Interviewer: The target is a LysR family transcriptional regulator from an unclassified Mesorhizobium: MDYLPLNAIRAFEATARHLSFSAAGEELHVTHPAISHQIRRLEEWLGVALFQRDARKVRLTEAGLILQASASAALTELGATCRRIRRNAAQASLSVGCIPSIASRWLVPRLSDFTARHPEIAIGWLTPRPKIGSMTTTTS

The starting nanobody, numbered sequentially along its chain, is: QVQLQESGGGLVQPGGSLRLSCAASGTSERLYRMGWYRQAPGKERELVASILYNGRAFYAESVEGRFTISRDNVKNTLYLQMNSLKPEDTAMYYCRDFLKDSWGQGTQVTVSS

The two are predicted to dock like this:
């Protein structure tokens, strides 16, 4: 597989989404010149321009529009996956840390609301069942 | 496979208005960028406007200020409001999804006195 210039693609995607090099730099915590450098390198690697030259406003070329759609889709999917992984790890750590003391003060009142709303679900675990403060509250 | 169906074209006098719609079906995935192209007889297809999922829009200079692109992400529908229409806007208008490179069959817009 060819080395995909992921840093440059991320710089491009943020710039294309904001239509602003400065706003992309703020989002990514890098300077405007660093963003511009990454995008120039990406254009050289692709062999085509992604932004229109000589435009008063930041404007994408057709290649830029195509790449932005793919880059946004891919980065959003990866971001969602990473957030799910982090959320699961955080919940595991919270459960271990709070079961002795927090379960009685924080979790039990939320369990009462959950069991009142879902009487058909049997919940069995260490103490009176948790109204899940985070995992079972869904409004869709 | 994304399926795109345009509607709303027709005949209008110069200075008039039309609103085009493009219904997208065949996917539950996010359509990150969609756009309108047009092709006049004997000319190449050209970008008119495009819109990102978050609502940020781009316009060709020839239509900026007169046309407004918008989208409804719940209905997966793309719109083009065309105001102050000119005879040079006469063309077949096509809807495009950039991610899957899908195109509709087009809707004719004719502006004549």
């Amino acid at each position: 597989m060819d080395y995909l210039p992921l840093n440059a693609i991320r710089a491009f995607e943020a710039t294309a989404r904001h239509l602003s090099f400065s706003a992309a730099g703020e989002e990514l915590h890098v300077t405007h010149p660093a963003i511009s450098h990454q995008i120039r390198r990406l254009e050289e690697w692709l062999g085509v321009a992604l932004f229109q030259r000589d435009a008063r406003k930041v404007r994408l070329t057709e290649a830029g529009l195509i790449l932005q759609a793919s880059a946004s889709a891919a980065l959003t999917e990866l971001g969602a996956t990473c957030r799910r992984i982090r959320r699961n790890a955080a919940q595991a750590s919270l459960s271990v840390g709070c079961i002795p003391s927090i379960a009685s003060r924080w979790l039990v009142p939320r369990l009462s609301d959950f069991t009142a709303r879902h009487p058909e679900i049997a919940i069995g675990w260490l103490t009176p069942r948790p109204k899940i403060g985070s995992m079972t509250t869904t409004t869709s | 496979q994304v399926q795109l169906q345009e509607s709303g074209g027709g005949l209008v006098q110069p200075g008039g208005s039309l609103r085009l719609s493009c219904a997208a079906s065949g996917t539950s995935e996010r359509l990150y960028r969609m756009g309108w192209y047009r092709q006049a007889p004997g000319k190449e297809r050209e970008l008119v406007a495009s819109i990102l999922y978050n609502g940020r829009a781009f316009y060709a200079e020839s239509v900026e200020g007169r046309f407004t692109i918008s989208r409804d992400n719940v209905k997966n529908t793309l719109y083009l409001q065309m105001n102050s229409l000119k005879p040079e806007d006469t063309a077949m208008y096509y809807c495009r999804d950039f991610l899957k490179d899908s195109w509709g069959q087009g809707t004719q817009v004719t502006v004549s006195s």

Designer: All structures and binding effects here are computed predictions, not measurements.

Interviewer: The first round makes R56W and F58I in the binder's CDR2, and R96L and F98D in CDR3. The starting design has no reliable placement, so its contacts are unknown. What happens to complex formation?

Designer: It is predicted to be disfavoured. The variant cannot be placed reliably either, so no contacts explain why. The starting design remains the parent sequence, the best so far.

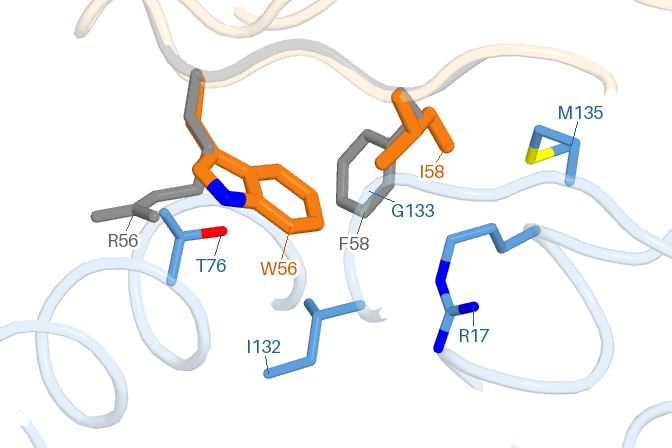
R56W and F58I near target R17 and T76, with the old binder overlaid on the new pose, old side chains gray, new ones orange and target residues blue. Only one of the repeated predictions is pictured each time, with dashes for its possible hydrogen bonds; some don't hold up in repeat predictions, and the text doesn't count them.

Interviewer: Characterise the effect of R33V in CDR1 and Y53E in CDR2, again without known prior contacts.

Designer: Strongly favourable: predicted binding improves greatly, and this becomes the parent sequence. V33 rests against target L65, Q68 and A69, while E53 has no stable partner. Compact, nonpolar valine plausibly suits that helical patch better than charged arginine, though neither substitution is tested alone.

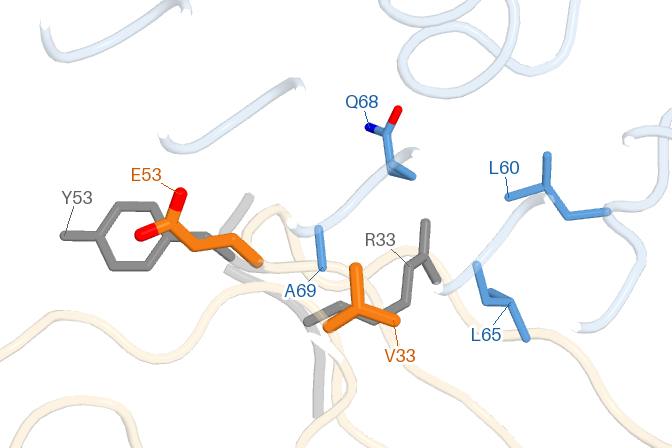
R33V and Y53E with target L65, Q68 and A69.

Interviewer: I need a binder at least as good as the parent sequence. Does R30H with Y32I clear that bar? R30 grazes target T76, and Y32 lies against target A69, S72 and A73.

Designer: No, it is predicted to fall short. H30 makes no lasting contact, and I32 keeps both alanines but loses target S72. CDR1 may cover the helix less well.

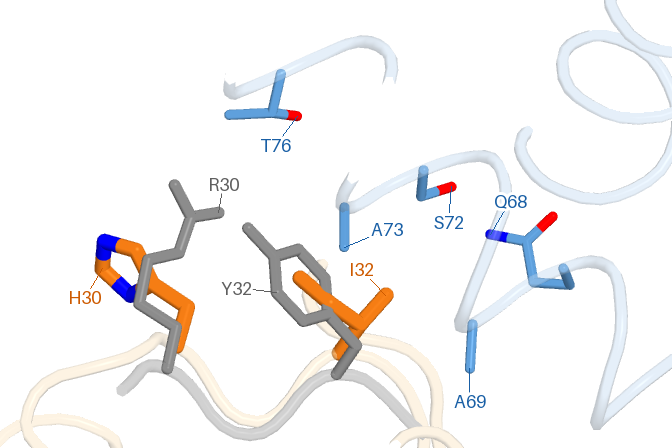
R30H and Y32I with target A69, S72, A73 and T76.

Interviewer: Next come Y32W, V33L, L52I and R56Y. Y32 and V33 sit on that helix, L52 brushes target A16, L65 and Q68, and R56 touches target L19 and hydrogen-bonds to the target R17 backbone. Predict the effect on complex formation.

Designer: It is predicted to be strongly disfavoured, with no dependable binding arrangement. Larger side chains at 32 and 33 may crowd the helix, but any of the four could be responsible.

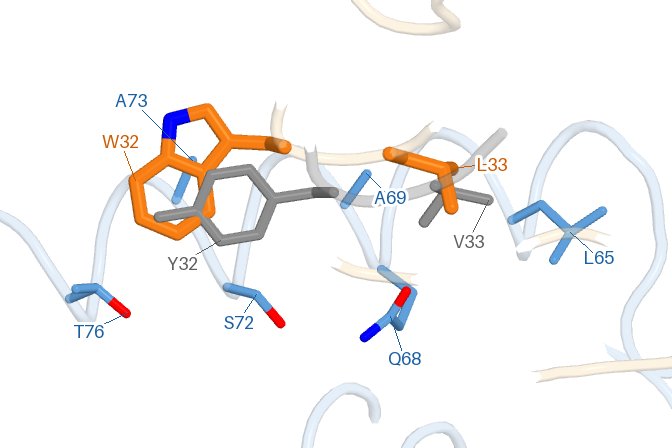
Y32W and V33L with target L65, A69 and A73.

Interviewer: Characterise S50D, L52R, R56W and R96S. L52 and R56 have those same contacts, S50 touches target L65, and R96 forms a salt bridge with target E62.

Designer: Very unfavourable: predicted binding suffers badly, and the placement becomes uncertain. Adding charges beside a leucine while removing a salt bridge could explain it.

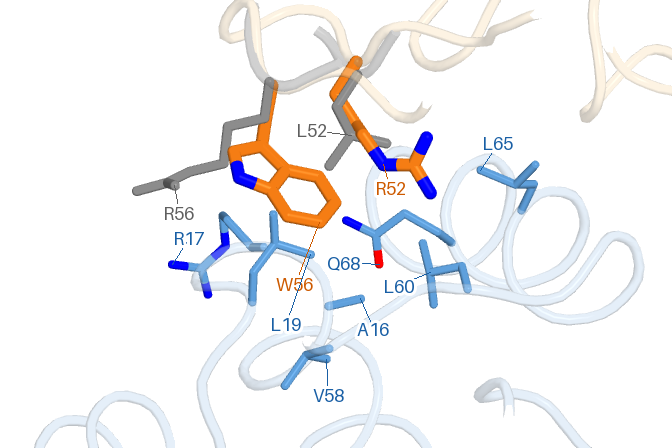
R56W and L52R, overlaid on the earlier pose, with target R17, L19 and L65.

Interviewer: Does R56N alone match the parent sequence? It replaces the arginine contacting target R17 and L19.

Designer: Yes, and it is predicted to surpass it, so N56 is carried forward. It keeps both the backbone hydrogen bond and the leucine contact. A shorter, neutral side chain may do the same job with less flexibility to lose.

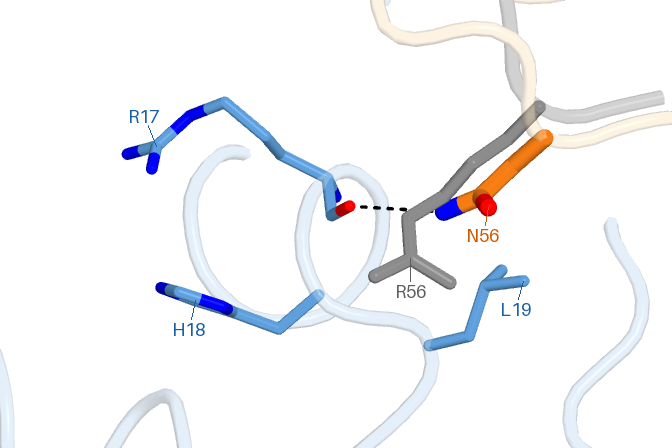
R56N with target R17, H18 and L19.

Interviewer: How do Y32L and N54F affect complex formation? Y32 now meets target S72, A73 and T76, and N54 hydrogen-bonds to the target R17 backbone.

Designer: It is predicted to be heavily disfavoured. L32 touches only target A73, and F54 finds no steady partner. Binder V33 also loses target L65, and N56 loses target L19. Phenylalanine's side chain cannot supply that hydrogen bond, which may loosen CDR2.

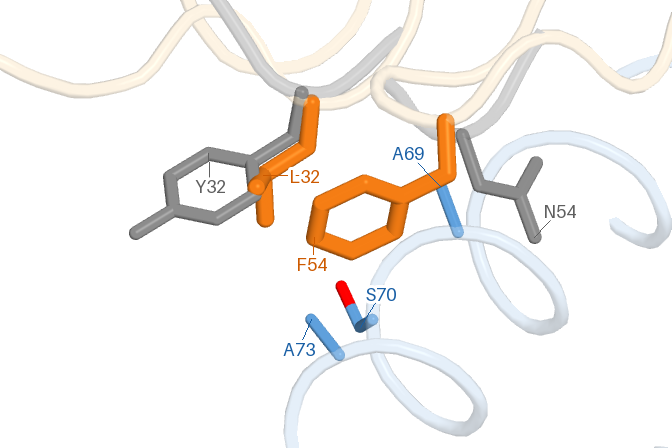
Y32L and N54F with target A69, S70 and A73, the old binder overlaid on the new pose.

Interviewer: Characterise Y32P alone, starting from those same tyrosine contacts.

Designer: Neutral: predicted binding is about unaltered, and the parent sequence stays. P32 meets target A69 and S72, while binder R30 gains packing and a hydrogen bond with target T76, perhaps offsetting the lost aromatic ring.

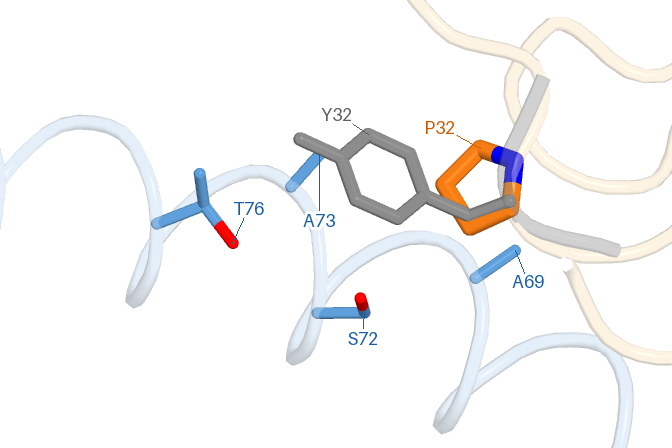
Y32P with target A69, S72, A73 and T76.

Interviewer: Does Y32P with F58Q, L99K and K100R clear the bar? Y32 sits as before, F58 contacts target L19, R59, L60 and L65, and L99 contacts target A69, S70 and A73. K100 has no stable partner.

Designer: Yes, it is predicted to surpass the parent sequence, and all four are kept. Q58 touches target L60 and hydrogen-bonds to its backbone. P32 meets target A69, K99 retains both alanines, and R100 remains free. Binder R30 gains a hydrogen bond to target S72 and contact with target T76. The new hydrogen bonds may help, but this round cannot apportion credit.

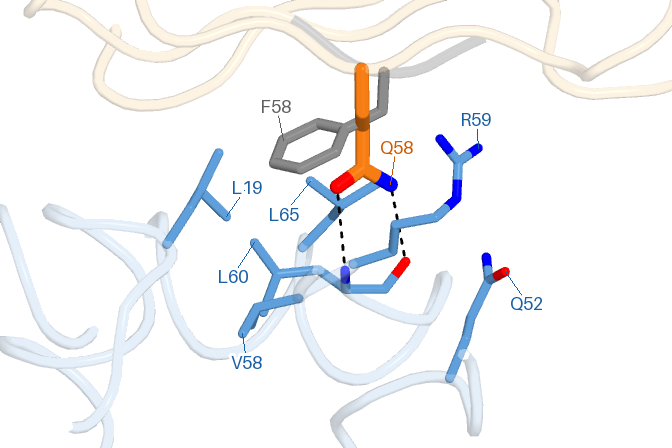
F58Q with target L19, R59, L60 and L65.

Interviewer: Predict complex formation with V33Y and F98V. V33 contacts target L65, Q68 and A69, and F98 covers target L65 and I66.

Designer: It is predicted to be strongly disfavoured. Y33 shifts to target A69 and S72, and V98 keeps only target L65. Binder E61 gains a salt bridge with target R59, but R30 and P32 lose helix contacts. Tyrosine may be too bulky at 33, and valine too small at 98.

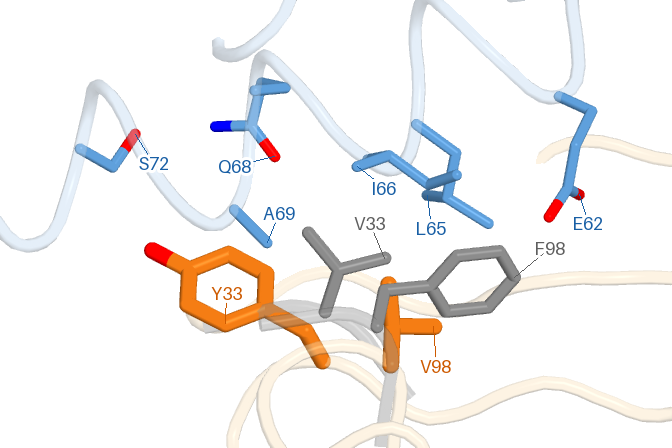
V33Y and F98V with target L65, I66, A69 and S72.

Interviewer: Characterise V33I and R96K, which replace that same valine and the arginine paired with target E62.

Designer: Unfavourable: predicted binding suffers. I33 loses target L65, K96 makes no salt bridge, and binder R30 and P32 again lose contacts. Both substitutions are conservative, suggesting that shape and reach matter as well as charge.

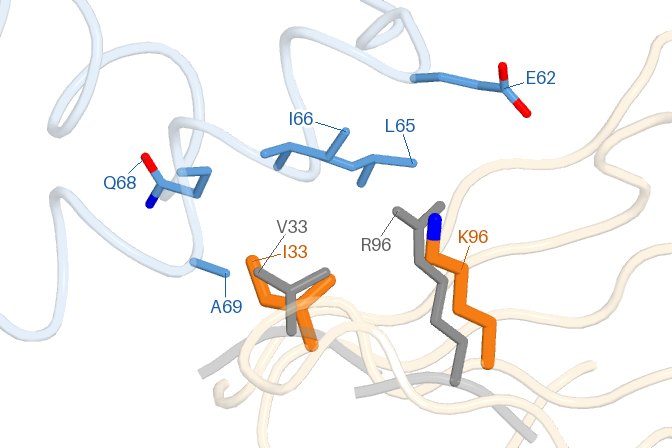
V33I and R96K with target E62, L65, Q68 and A69.

Interviewer: Does F98M alone, replacing the ring on target L65 and I66, equal the parent sequence?

Designer: No, it is predicted to fall far short. M98 keeps only target L65, and the binder shifts, gaining contacts elsewhere but losing some at R30 and P32. Methionine is also hydrophobic, so the ring's broad, rigid shape probably matters.

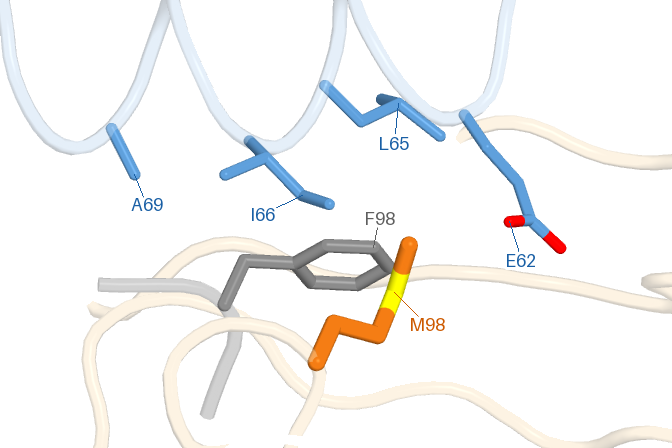
F98M with target L65 and I66.

Interviewer: What about complex formation with S50L, E53F, N54R and Y59L? S50 touches target L65, E53 skims target S72, N54 bonds to the target R17 backbone, and Y59's backbone hydrogen-bonds to target R59.

Designer: It is predicted to be sharply disfavoured, leaving no trustworthy placement. Extra bulk at 50 and 54 might obstruct the fit, but there are no contacts to confirm that.

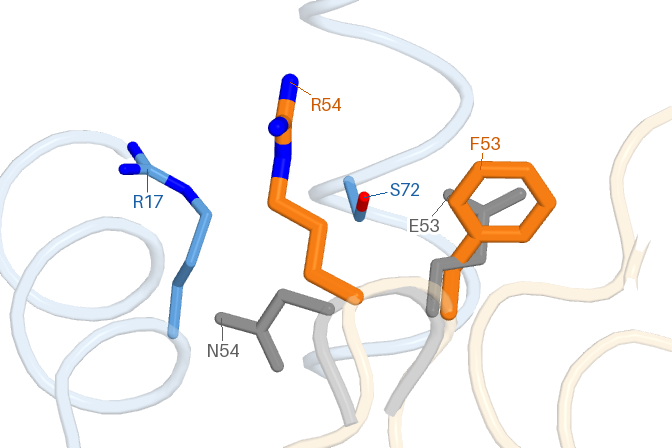
N54R and E53F, overlaid on the earlier pose, with target R17 and S72.

Interviewer: Characterise P32E, L52H, N54D and F98L. P32 meets target A69, L52 and N54 engage target R17, and F98 covers target L65 and I66.

Designer: Very unfavourable: predicted binding drops steeply. E32 touches target A69 and A73, and H52 hydrogen-bonds to target S72. However, L98 loses target I66, and D54 touches target R17 without the hydrogen bond. Losing both the ring and asparagine's donor group may outweigh the gains.

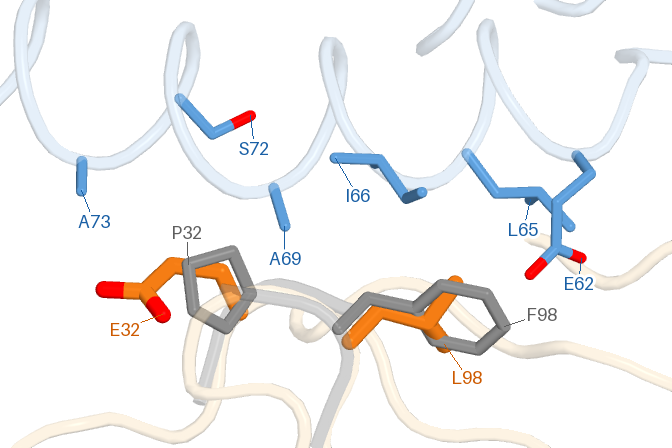
F98L and P32E with target L65, I66, A69 and A73.

Interviewer: Does the reversal Q58F clear the bar? Q58 hydrogen-bonds to the target L60 backbone.

Designer: No, it is predicted to fall short. F58 again spreads across target L19, R59, L60 and L65, but the hydrogen bond disappears, and binder L52 leaves target R17. This isolates position 58, where a well-placed polar bond seems worth more than wider packing.

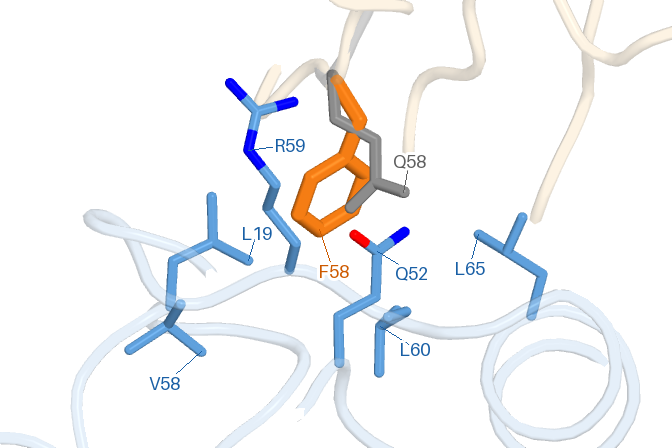
Q58F with target L19, R59, L60 and L65.

Interviewer: Predict complex formation with N54Q and N56G. Both asparagines bond to the target R17 backbone, and N56 also touches target L19.

Designer: It is predicted to be disfavoured. Both bonds vanish: Q54 merely rests on target R17, and G56 grazes target L19. Glutamine may be too long for this geometry, while glycine has no side chain to offer.

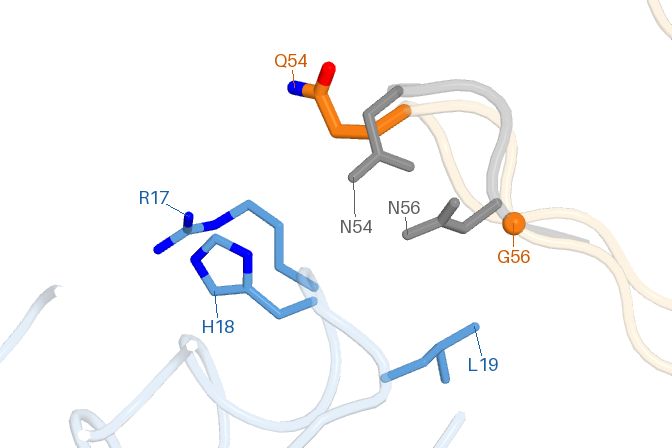
N54Q and N56G with target R17, H18 and L19.

Interviewer: Characterise E53A, Y59G, F98V and K99R. The old residues respectively contact target S72 (lightly), R59, L65 with I66, and A69 with A73.

Designer: Strongly unfavourable: predicted binding suffers greatly. A53 has no steady partner, yet the others keep theirs, and V98 adds target A69. Those contacts explain little. Binder R30 and P32 do lose helix contacts, so the missing aromatic rings may alter how the nanobody sits.

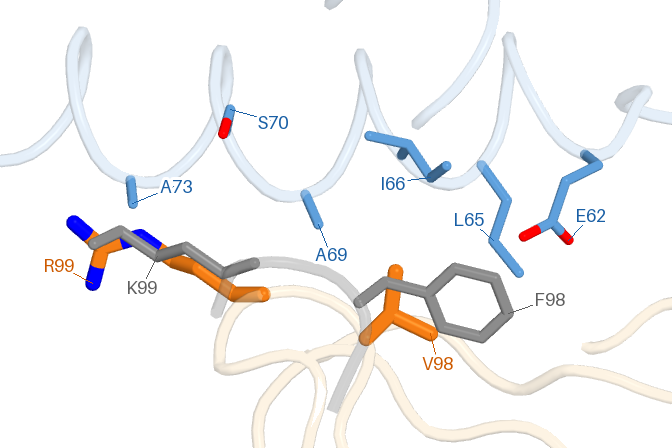
F98V and K99R with target L65, I66, A69 and A73.

Interviewer: Does A57W with Q58M match the parent sequence? A57 skims target L19, and Q58 bonds to the target L60 backbone.

Designer: No, it is predicted to fall far short. W57 still only skims target L19. M58 packs as phenylalanine does, without the hydrogen bond, and binder R30 and P32 lose contacts. The lost bond probably contributes, while tryptophan's share is unclear.

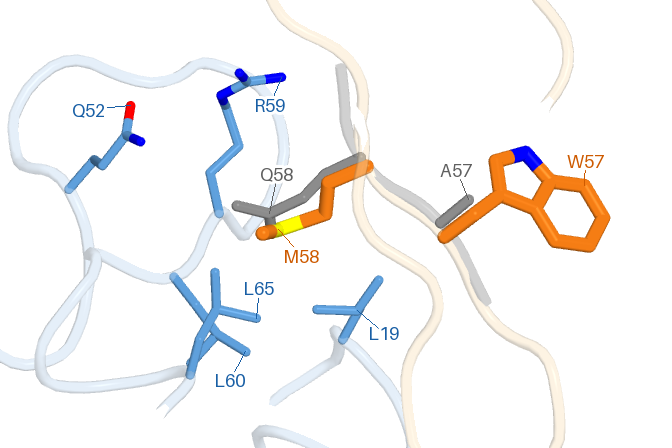
A57W and Q58M with target L19, R59, L60 and L65.

Interviewer: Which design is best overall?

Designer: The one from round nine, carrying Y32P, V33 in place of R33, Y53E, R56N, F58Q, L99K and K100R. It has a confidently modelled interface and is predicted to bind far better than the start: QVQLQESGGGLVQPGGSLRLSCAASGTSERLPVMGWYRQAPGKERELVASILENGNAQYAESVEGRFTISRDNVKNTLYLQMNSLKPEDTAMYYCRDFKRDSWGQGTQVTVSS

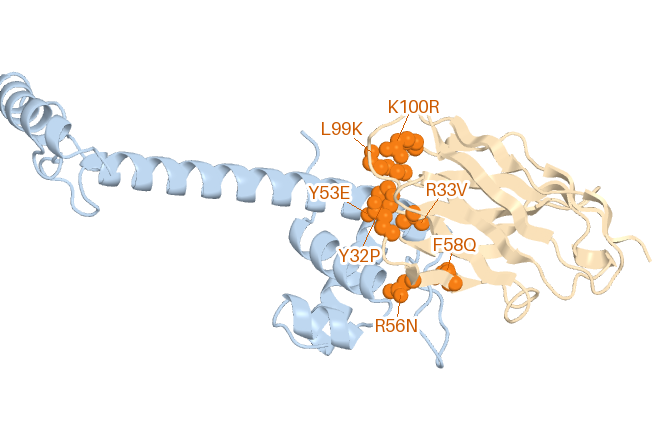
The final complex, with the target pale blue, the binder pale orange and side chains that differ from the start as orange spheres.

Interviewer: What does this target want from a binder?

Designer: Against the target helix around L65, I66 and A69, the predictions favour an aromatic ring at binder position 98 and compact valine at 33. Binder R30, P32, S50 and K99 line the same helix, while R96 and framework Y37 engage target E62. Framework E64 pairs with target K57.

In CDR2, they favour neutral amides that reach the target's backbone: N54 and N56 for target R17, and Q58 for target L60.

Single substitutions support N56, Q58 and F98, and suggest that position 32 accepts tyrosine or proline. The other preferences rest on grouped substitutions or modelled contacts alone. The predictions argue against enlarging V33, replacing F98 with an aliphatic side chain, shortening R96, or trading CDR2's hydrogen bonds for hydrophobic bulk.